# Editing a nanobody against an Absidia Kre9/Knh1-like protein

The target was the yeast cell wall synthesis Kre9/Knh1-like N-terminal domain-containing protein from Absidia.

Target sequence: MIFASWSVLFISLVGAQQIPLVSITAPVQNAAYSAGQRLVISWLNPQVDVIPQIQICRGAPNALQPIAVIALNVDAKANGSYAYEIPSDYQYGNDYAFILGLPPNVVITSPFTINAKTRT

Starting nanobody, numbered sequentially along the chain: QVQLVESGGGLVQPGGSLRLSCAASGFTFSSASMNWYRQVPGQGLEWVTSIGSDGKTYYADSVKGRFTVSRDNPKSTVSLQMNSLKPEDTGVYYCMAYQTTGGYRFHWGQGTQVTVSS

A model of the two together, with the target as the first chain:
Amino acid sequence: MIFASWSVLFISLVGAQQIPLVSITAPVQNAAYSAGQRLVISWLNPQVDVIPQIQICRGAPNALQPIAVIALNVDAKANGSYAYEIPSDYQYGNDYAFILGLPPNVVITSPFTINAKTRT
Amino acid sequence: QVQLVESGGGLVQPGGSLRLSCAASGFTFSSASMNWYRQVPGQGLEWVTSIGSDGKTYYADSVKGRFTVSRDNPKSTVSLQMNSLKPEDTGVYYCMAYQTTGGYRFHWGQGTQVTVSS
């Protein structure tokens, strides 16, 4: 039964250009963080050894505005994750996302929230 | 299979014009948002322009007034008219399709090189 299900899934995944670079597991949609916090990007099923670039962005999913390239040449298989220290001066937004990879092999996280750092 | 194929890139002088085209197949083109991104080597992807399924257009401030995006739903193509080109417009231009339904919501093309140099 399980192998039959996986066999069907493998047939569906034979189109290599439809298989994502990685399967994002965090951030999840509407996850909330604060400026200055550590955020861990995580994934499963890497299709590559190296993620050439990770970029943080804001905006609508079809119009993401770049903020910064946060990593280059990330090992996709060793840890299945990348830790990012959110700058303390980031503004509130509920439309943050990461872009992993470079076209045509790109995955984009669901939008997540960064809350501005509380004044002291 | 979803495919996006960009064409029309090339070398132009500053102040010149180019028209990029993106041919789409393998999905319902008329219901997708069509988008152009660009990348300068060593820098991140930069959003350039979008055209929604409703035909509304959106532009990055750096290209507003110089670039015009359009779509032809019967031909499943999106076009980008680029006028008054500047050296900072140099990069690889990618067509991207965004859909709000289905398992994979983003589809990317292979890119076409635009070089603006005197």

All structures and changes in binding described here were predicted by computation, and none was measured.

1. The S33T + N35Y variant was predicted to bind less avidly than the starting design. In the binder's CDR1, S33 and N35 had each hydrogen-bonded to target N62 and rested against it. The variant could not be placed reliably on the target. Its larger side chains may have crowded N62, but neither edit was tested alone.

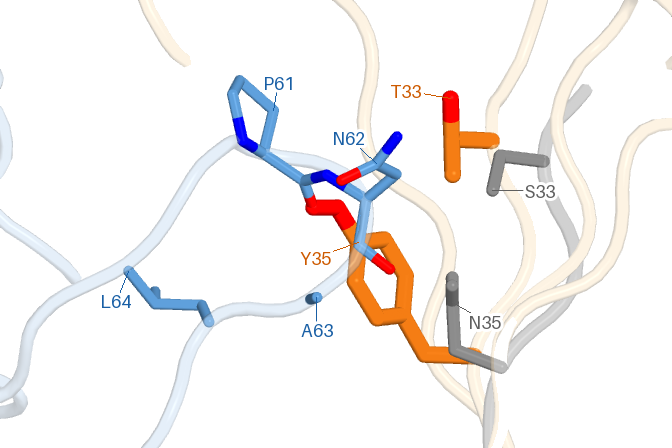
S33T + N35Y beside target P61, N62, A63 and L64, with old side chains in gray, new ones in orange and target residues in blue. Throughout, dashed lines are the polar contacts of just the one model drawn; the text goes by what most predictions agree on, which may be fewer bonds.

2. For Y98L + Y104I, predicted binding moved downward from the starting design. In CDR3, binder Y98 had lain against target P61 and N62, while Y104 had no lasting contact. The new binding geometry was uncertain, so the loss could not be traced to either replacement.

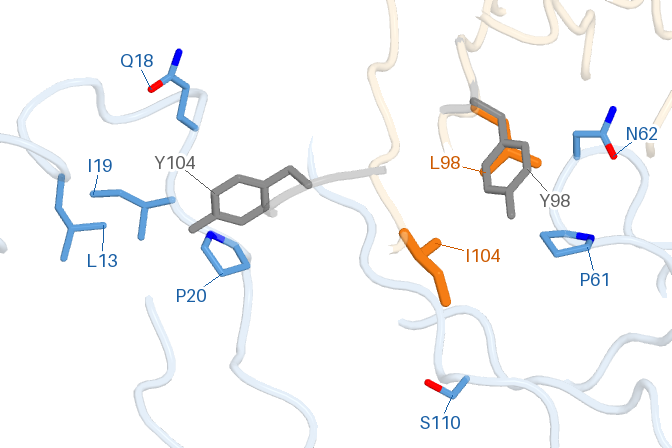
Y98L + Y104I laid onto the earlier design's pose, with target residues including P61, N62 and S110.

3. S50T brought a large decrease in predicted binding. Binder S50, in CDR2, had hydrogen-bonded to the backbone of target N62. Threonine keeps the hydroxyl but adds a methyl group, so the loss suggested little room for branching here, although no dependable structure was available to confirm it.

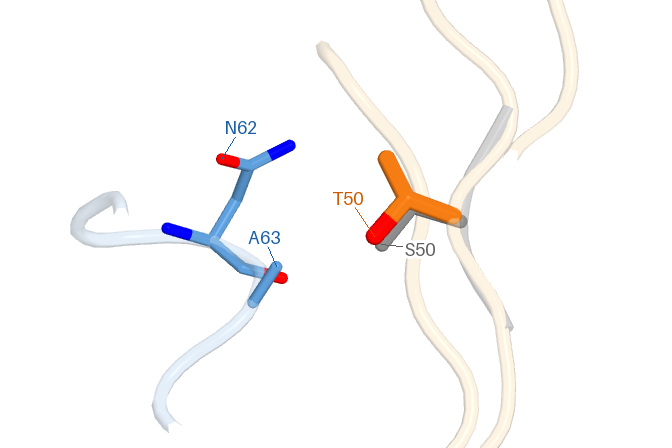
S50T laid onto the earlier design's pose, near target N62 and A63.

4. As a result of S50P, much of the predicted affinity was lost. Proline has no hydroxyl to offer the backbone of target N62, and its ring can distort a strand. Either could have mattered, but the complex was again too uncertain to interpret. The starting design remained the best design so far.

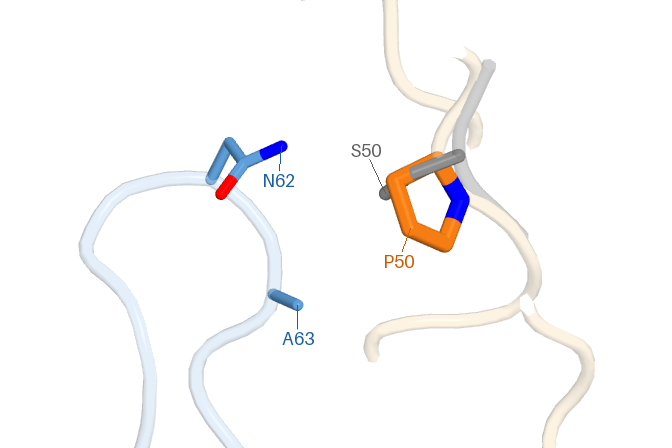
S50P superimposed on the earlier design's pose, beside target N62 and A63.

5. Given Y58E, binding was expected to be greatly improved. Neither tyrosine nor glutamate at this CDR2 position kept a steady contact with the target, so the contacts did not explain the benefit of exchanging an aromatic ring for a negative charge. Y58E was carried forward.

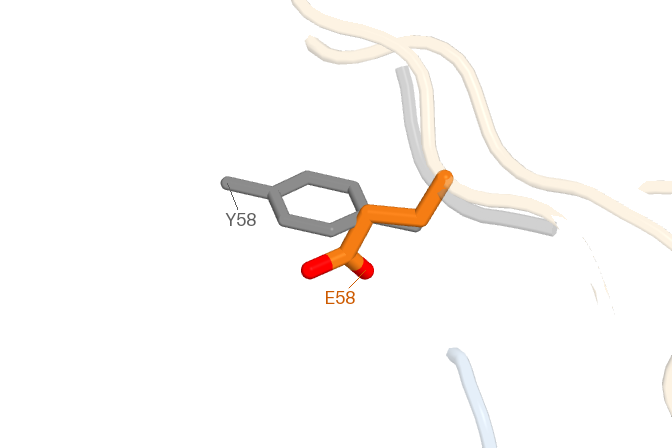
Y58E, with no target residue near enough to be drawn.

6. With Y98E, predicted affinity fell far below that of the best design so far. Glutamate still touched target N62 but gave up the tyrosine's contact with P61. Hydrogen bonds to N62 also shifted: binder S33, N35 and Y37 lost theirs, while W47 and S50 gained bonds to its backbone. A carboxylate was probably a poor neighbor for the nonpolar proline ring.

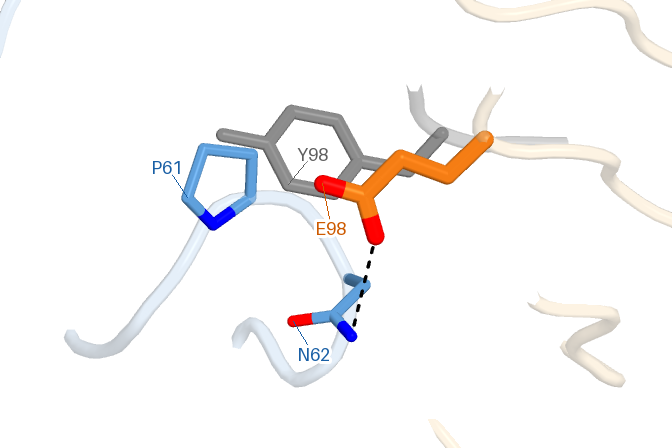
Y98E beside target P61 and N62.

7. The S33R variant was predicted to bind far less avidly than the best design so far. Arginine leaned on target N62 without keeping the serine's hydrogen bond. Binder N35 and Y37 also lost their bonds to N62, and M96 lost contact with it. New bonds from binder W47 and S50 to the N62 backbone, and contact between binder E46 and target P66, did not compensate. The long, charged side chain appeared to unsettle the whole group around N62.

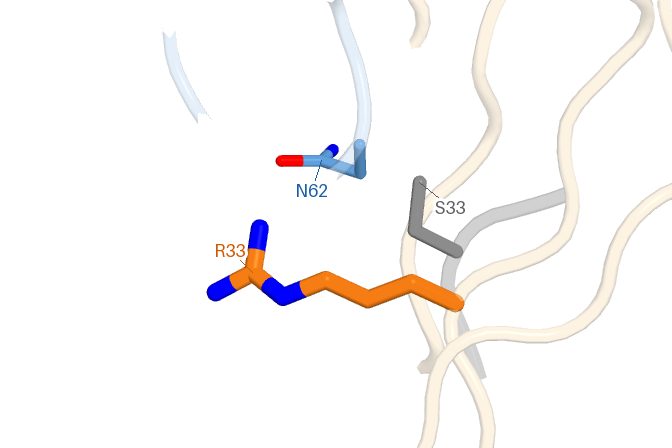
S33R next to target N62.

8. For T101G, predicted binding showed no clear shift in either direction. This CDR3 residue made no persistent target contact before or after the edit, consistent with a side chain that contributed little to the interface. The edit was not kept.

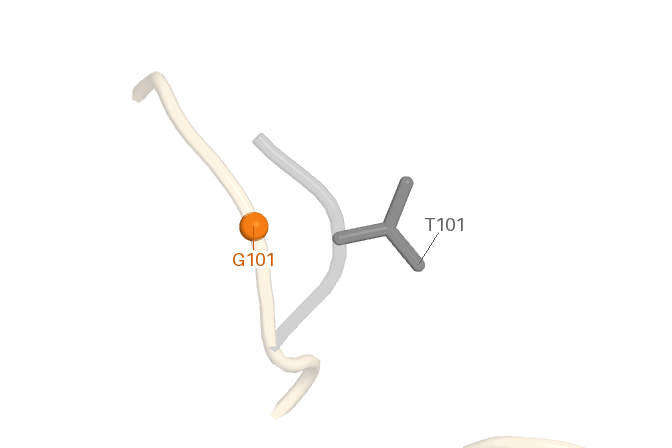
T101G, with no target residue within drawing range.

9. G52E + Y104T produced an increase in predicted binding. In CDR2, binder E52 formed a hydrogen bond to target N62, where glycine had made no steady contact. In CDR3, Y104 had rested on target P61 in the best design so far, and T104 did not keep that contact. A carboxylate is a good acceptor for an asparagine amide, which made the new bond a plausible cause, but the edits were not separated. Both were carried forward alongside Y58E.

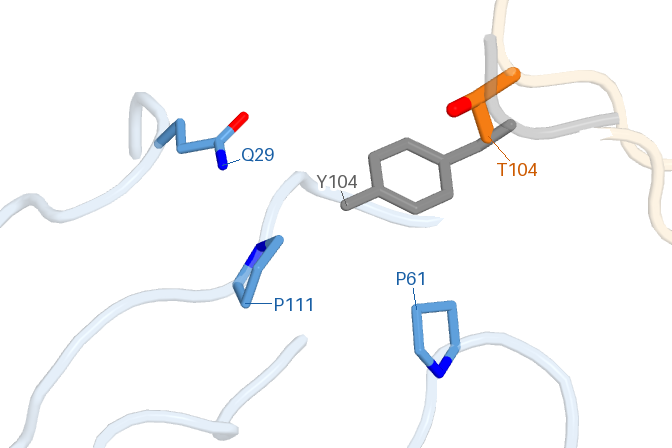
Y104T with target Q29, P61 and P111.

10. As a result of Y98L + F106Y, predicted affinity was neither appreciably gained nor lost. Binder L98 preserved the contacts with target P61 and N62. Also in CDR3, Y106 kept the phenylalanine's packing against target P61 and I108 and added a hydrogen bond to the P61 backbone, while binder S50 gained bonds to target N62. The extra bonds brought no net benefit, perhaps because polar groups must give up water to form them. Neither edit was kept.

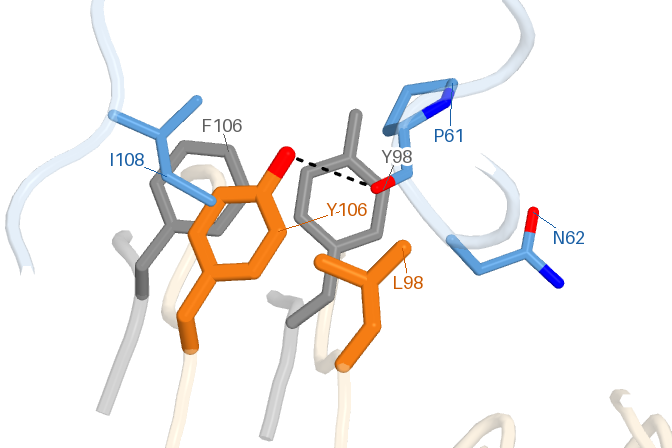
Y98L + F106Y with target P61, N62 and I108.

11. Given M96V, binding was expected to be greatly diminished. Binder M96, at the base of CDR3, had reached target N62, whereas valine made no steady contact. A new bond from binder S50 to the N62 backbone did not offset this. Methionine's length and flexibility probably let it fill a space that short, branched valine could not.

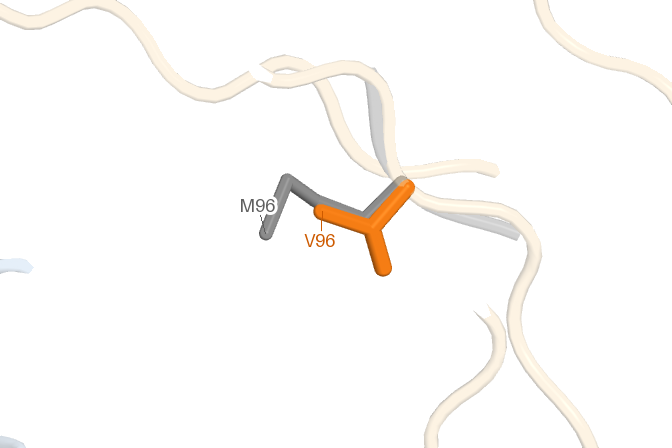
M96V, with the old binder laid onto the new pose and no target residue close enough to be drawn.

12. With N35R + H107G, predicted affinity fell steeply. Binder N35 had touched target N62 and hydrogen-bonded to it, while H107 in CDR3 had no regular target partner. No trustworthy pose emerged. Arginine may have been too large beside N62, though glycine could also have loosened the loop.

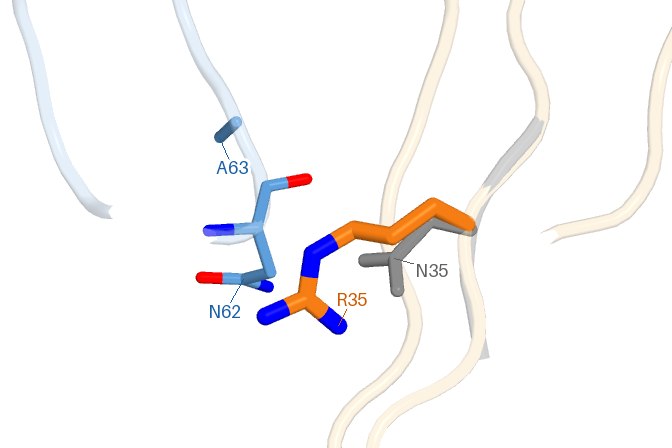
N35R laid onto the earlier design's pose, near target N62 and A63.

13. The Y98T variant was predicted to bind more avidly than the best design so far. Threonine retained contact with target P61 and N62 and added a hydrogen bond to the P61 backbone. Binder S33 now rested on N62 without bonding to it, N35 exchanged its earlier N62 contacts for a bond to that residue's backbone, and Y37 gained contact with target P66. A compact, uncharged side chain may have let this target loop settle more comfortably. Y98T was carried forward.

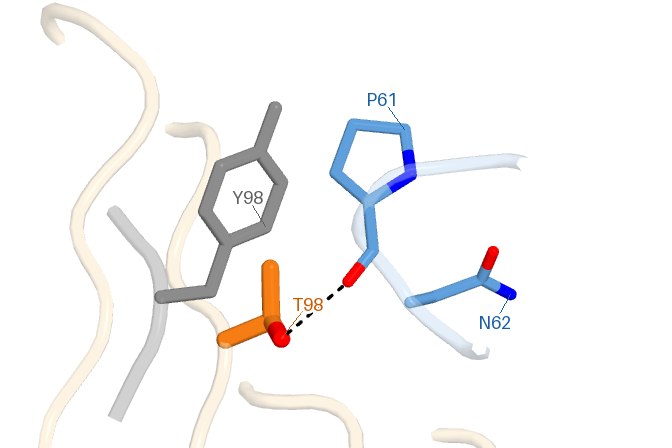
Y98T beside target P61 and N62.

14. For F106V, predicted binding moved sharply downward. Binder F106 had bridged target P61, L64 and I108, and valine held none of them. The bonds from binder T98 and N35 to the backbones of target P61 and N62 also disappeared, despite some new packing nearby. This hydrophobic patch appeared to need a large side chain, which may also have positioned the target loop for its other partners.

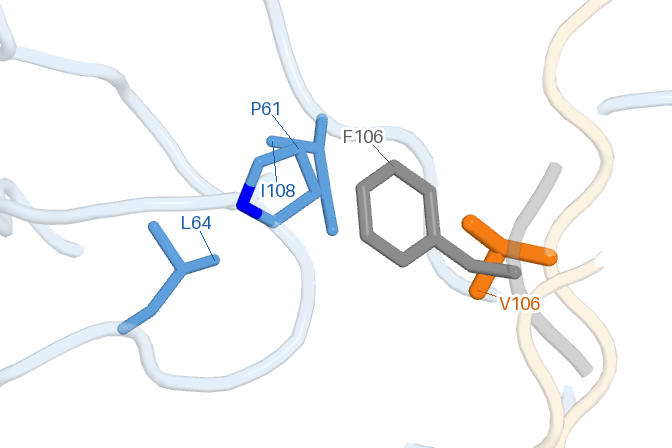
F106V with target P61, L64 and I108.

15. N35H + F106Y gave a large decrease in predicted binding. Binder H35 touched target N62 but lost the bond to its backbone, and binder S33 lost contact with N62. Y106 still covered target P61, L64 and I108. Since F106Y had been tolerated alongside Y98L in variant 10, the bulkier histidine was the likelier cause, though this was not isolated.

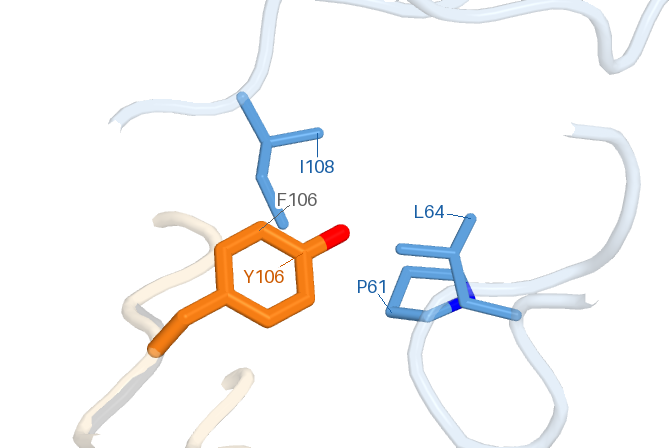
F106Y with target P61, L64 and I108.

16. As a result of S50H + T98D, a great deal of predicted affinity was lost. Binder S50 had only grazed target N62 and A63, and H50 found no stable partner. D98 hydrogen-bonded to target N62 but lost both the packing and the backbone bond at P61. Other contacts rearranged, with binder S33 and N35 losing their holds on N62 and Y37 bonding to its backbone. The result echoed both the earlier replacements of S50 and the acidic Y98E, so either edit could have been responsible.

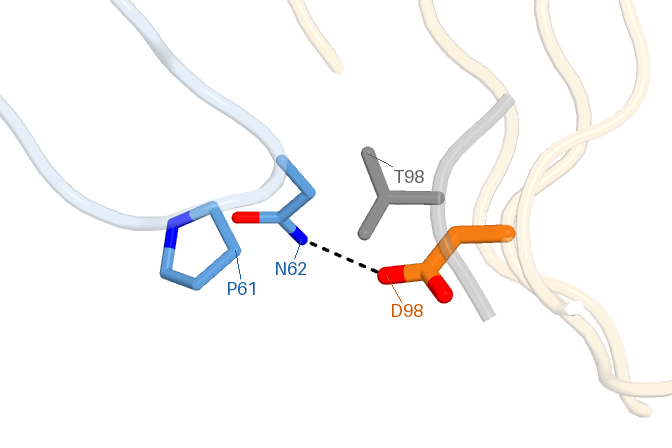
T98D beside target P61 and N62.

17. Given T98V, binding was expected to be essentially unaltered. Valine stayed against target P61 but lost the hydrogen bond to its backbone and the contact with N62. Meanwhile, binder S50 bonded to the N62 backbone and W47 met target A63. Because valine is shaped much like threonine, compact size probably mattered more here than the hydroxyl, unless the new contacts made up the difference. T98 was retained.

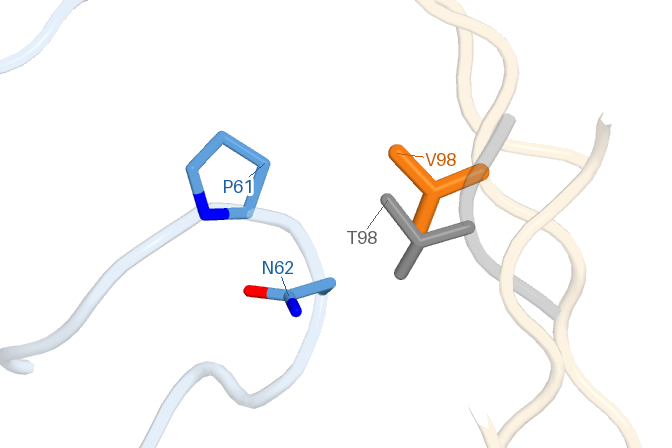
T98V beside target P61 and N62.

18. With S33R, now in a binder carrying E52 and T98, predicted affinity fell far below that of the best design so far. Arginine touched target N62 as serine had, but binder N35 and E52 lost their hydrogen bonds to that residue, and Y37 left target P66. As in variant 7, arginine seemed to keep its own contact at its neighbors' expense.

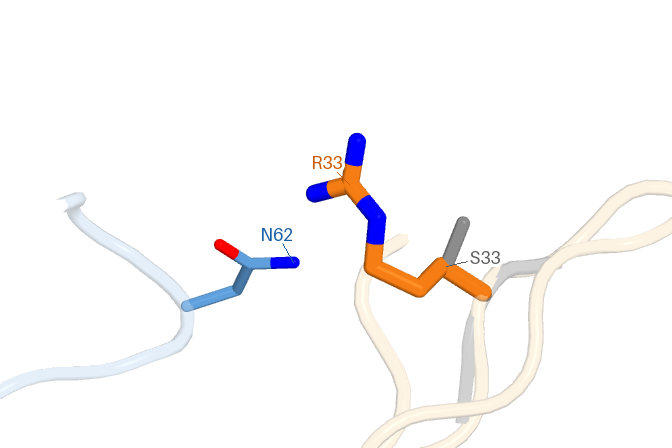
S33R near target N62, with the old binder laid onto the new pose.

The best design overall was variant 13, which carried G52E + Y58E + Y98T + Y104T. It was predicted to bind far better than the starting nanobody, and its interface was modelled with confidence.

Final sequence: QVQLVESGGGLVQPGGSLRLSCAASGFTFSSASMNWYRQVPGQGLEWVTSIESDGKTEYADSVKGRFTVSRDNPKSTVSLQMNSLKPEDTGVYYCMATQTTGGTRFHWGQGTQVTVSS

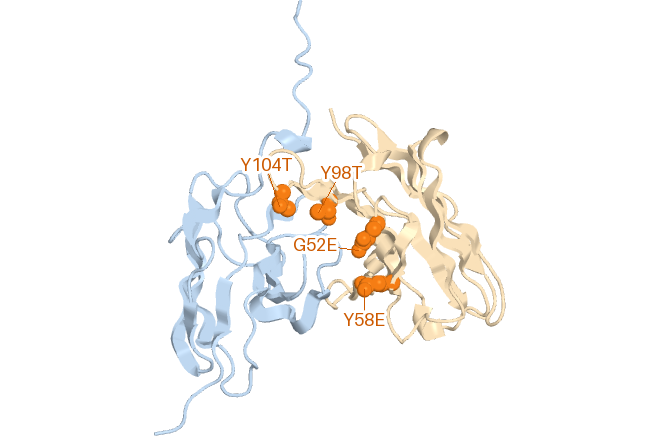
The final complex, with the target in pale blue, the binder in pale orange and the side chains of G52E + Y58E + Y98T + Y104T as orange spheres.

The predictions favored a binder that fitted closely around target P61 and N62. Near N62, they preferred small polar side chains at binder positions 33, 35 and 50, and methionine over valine at 96. Against P61, they preferred compact, uncharged threonine or valine at binder position 98, and an aromatic ring at 106 that also reached target L64 and I108. Binder E52, which bonded to N62, was favored together with T104, and E58 was strongly favored for reasons the contacts did not reveal.

Framework residues, none of which was varied, completed the modelled interface. Binder Y37 bonded to the backbone of target L64, the L45 backbone bonded to target Q55, and W47 lay against target Q65. Binder L45, Y94, W108 and Q110 together covered target P103, P104 and V106.

The predictions argued against arginine at binder position 33, threonine or proline at 50, negative charge at 98, and shortening 96 or 106 to valine. Larger residues at 35 also fared poorly, although each was tested only alongside another edit.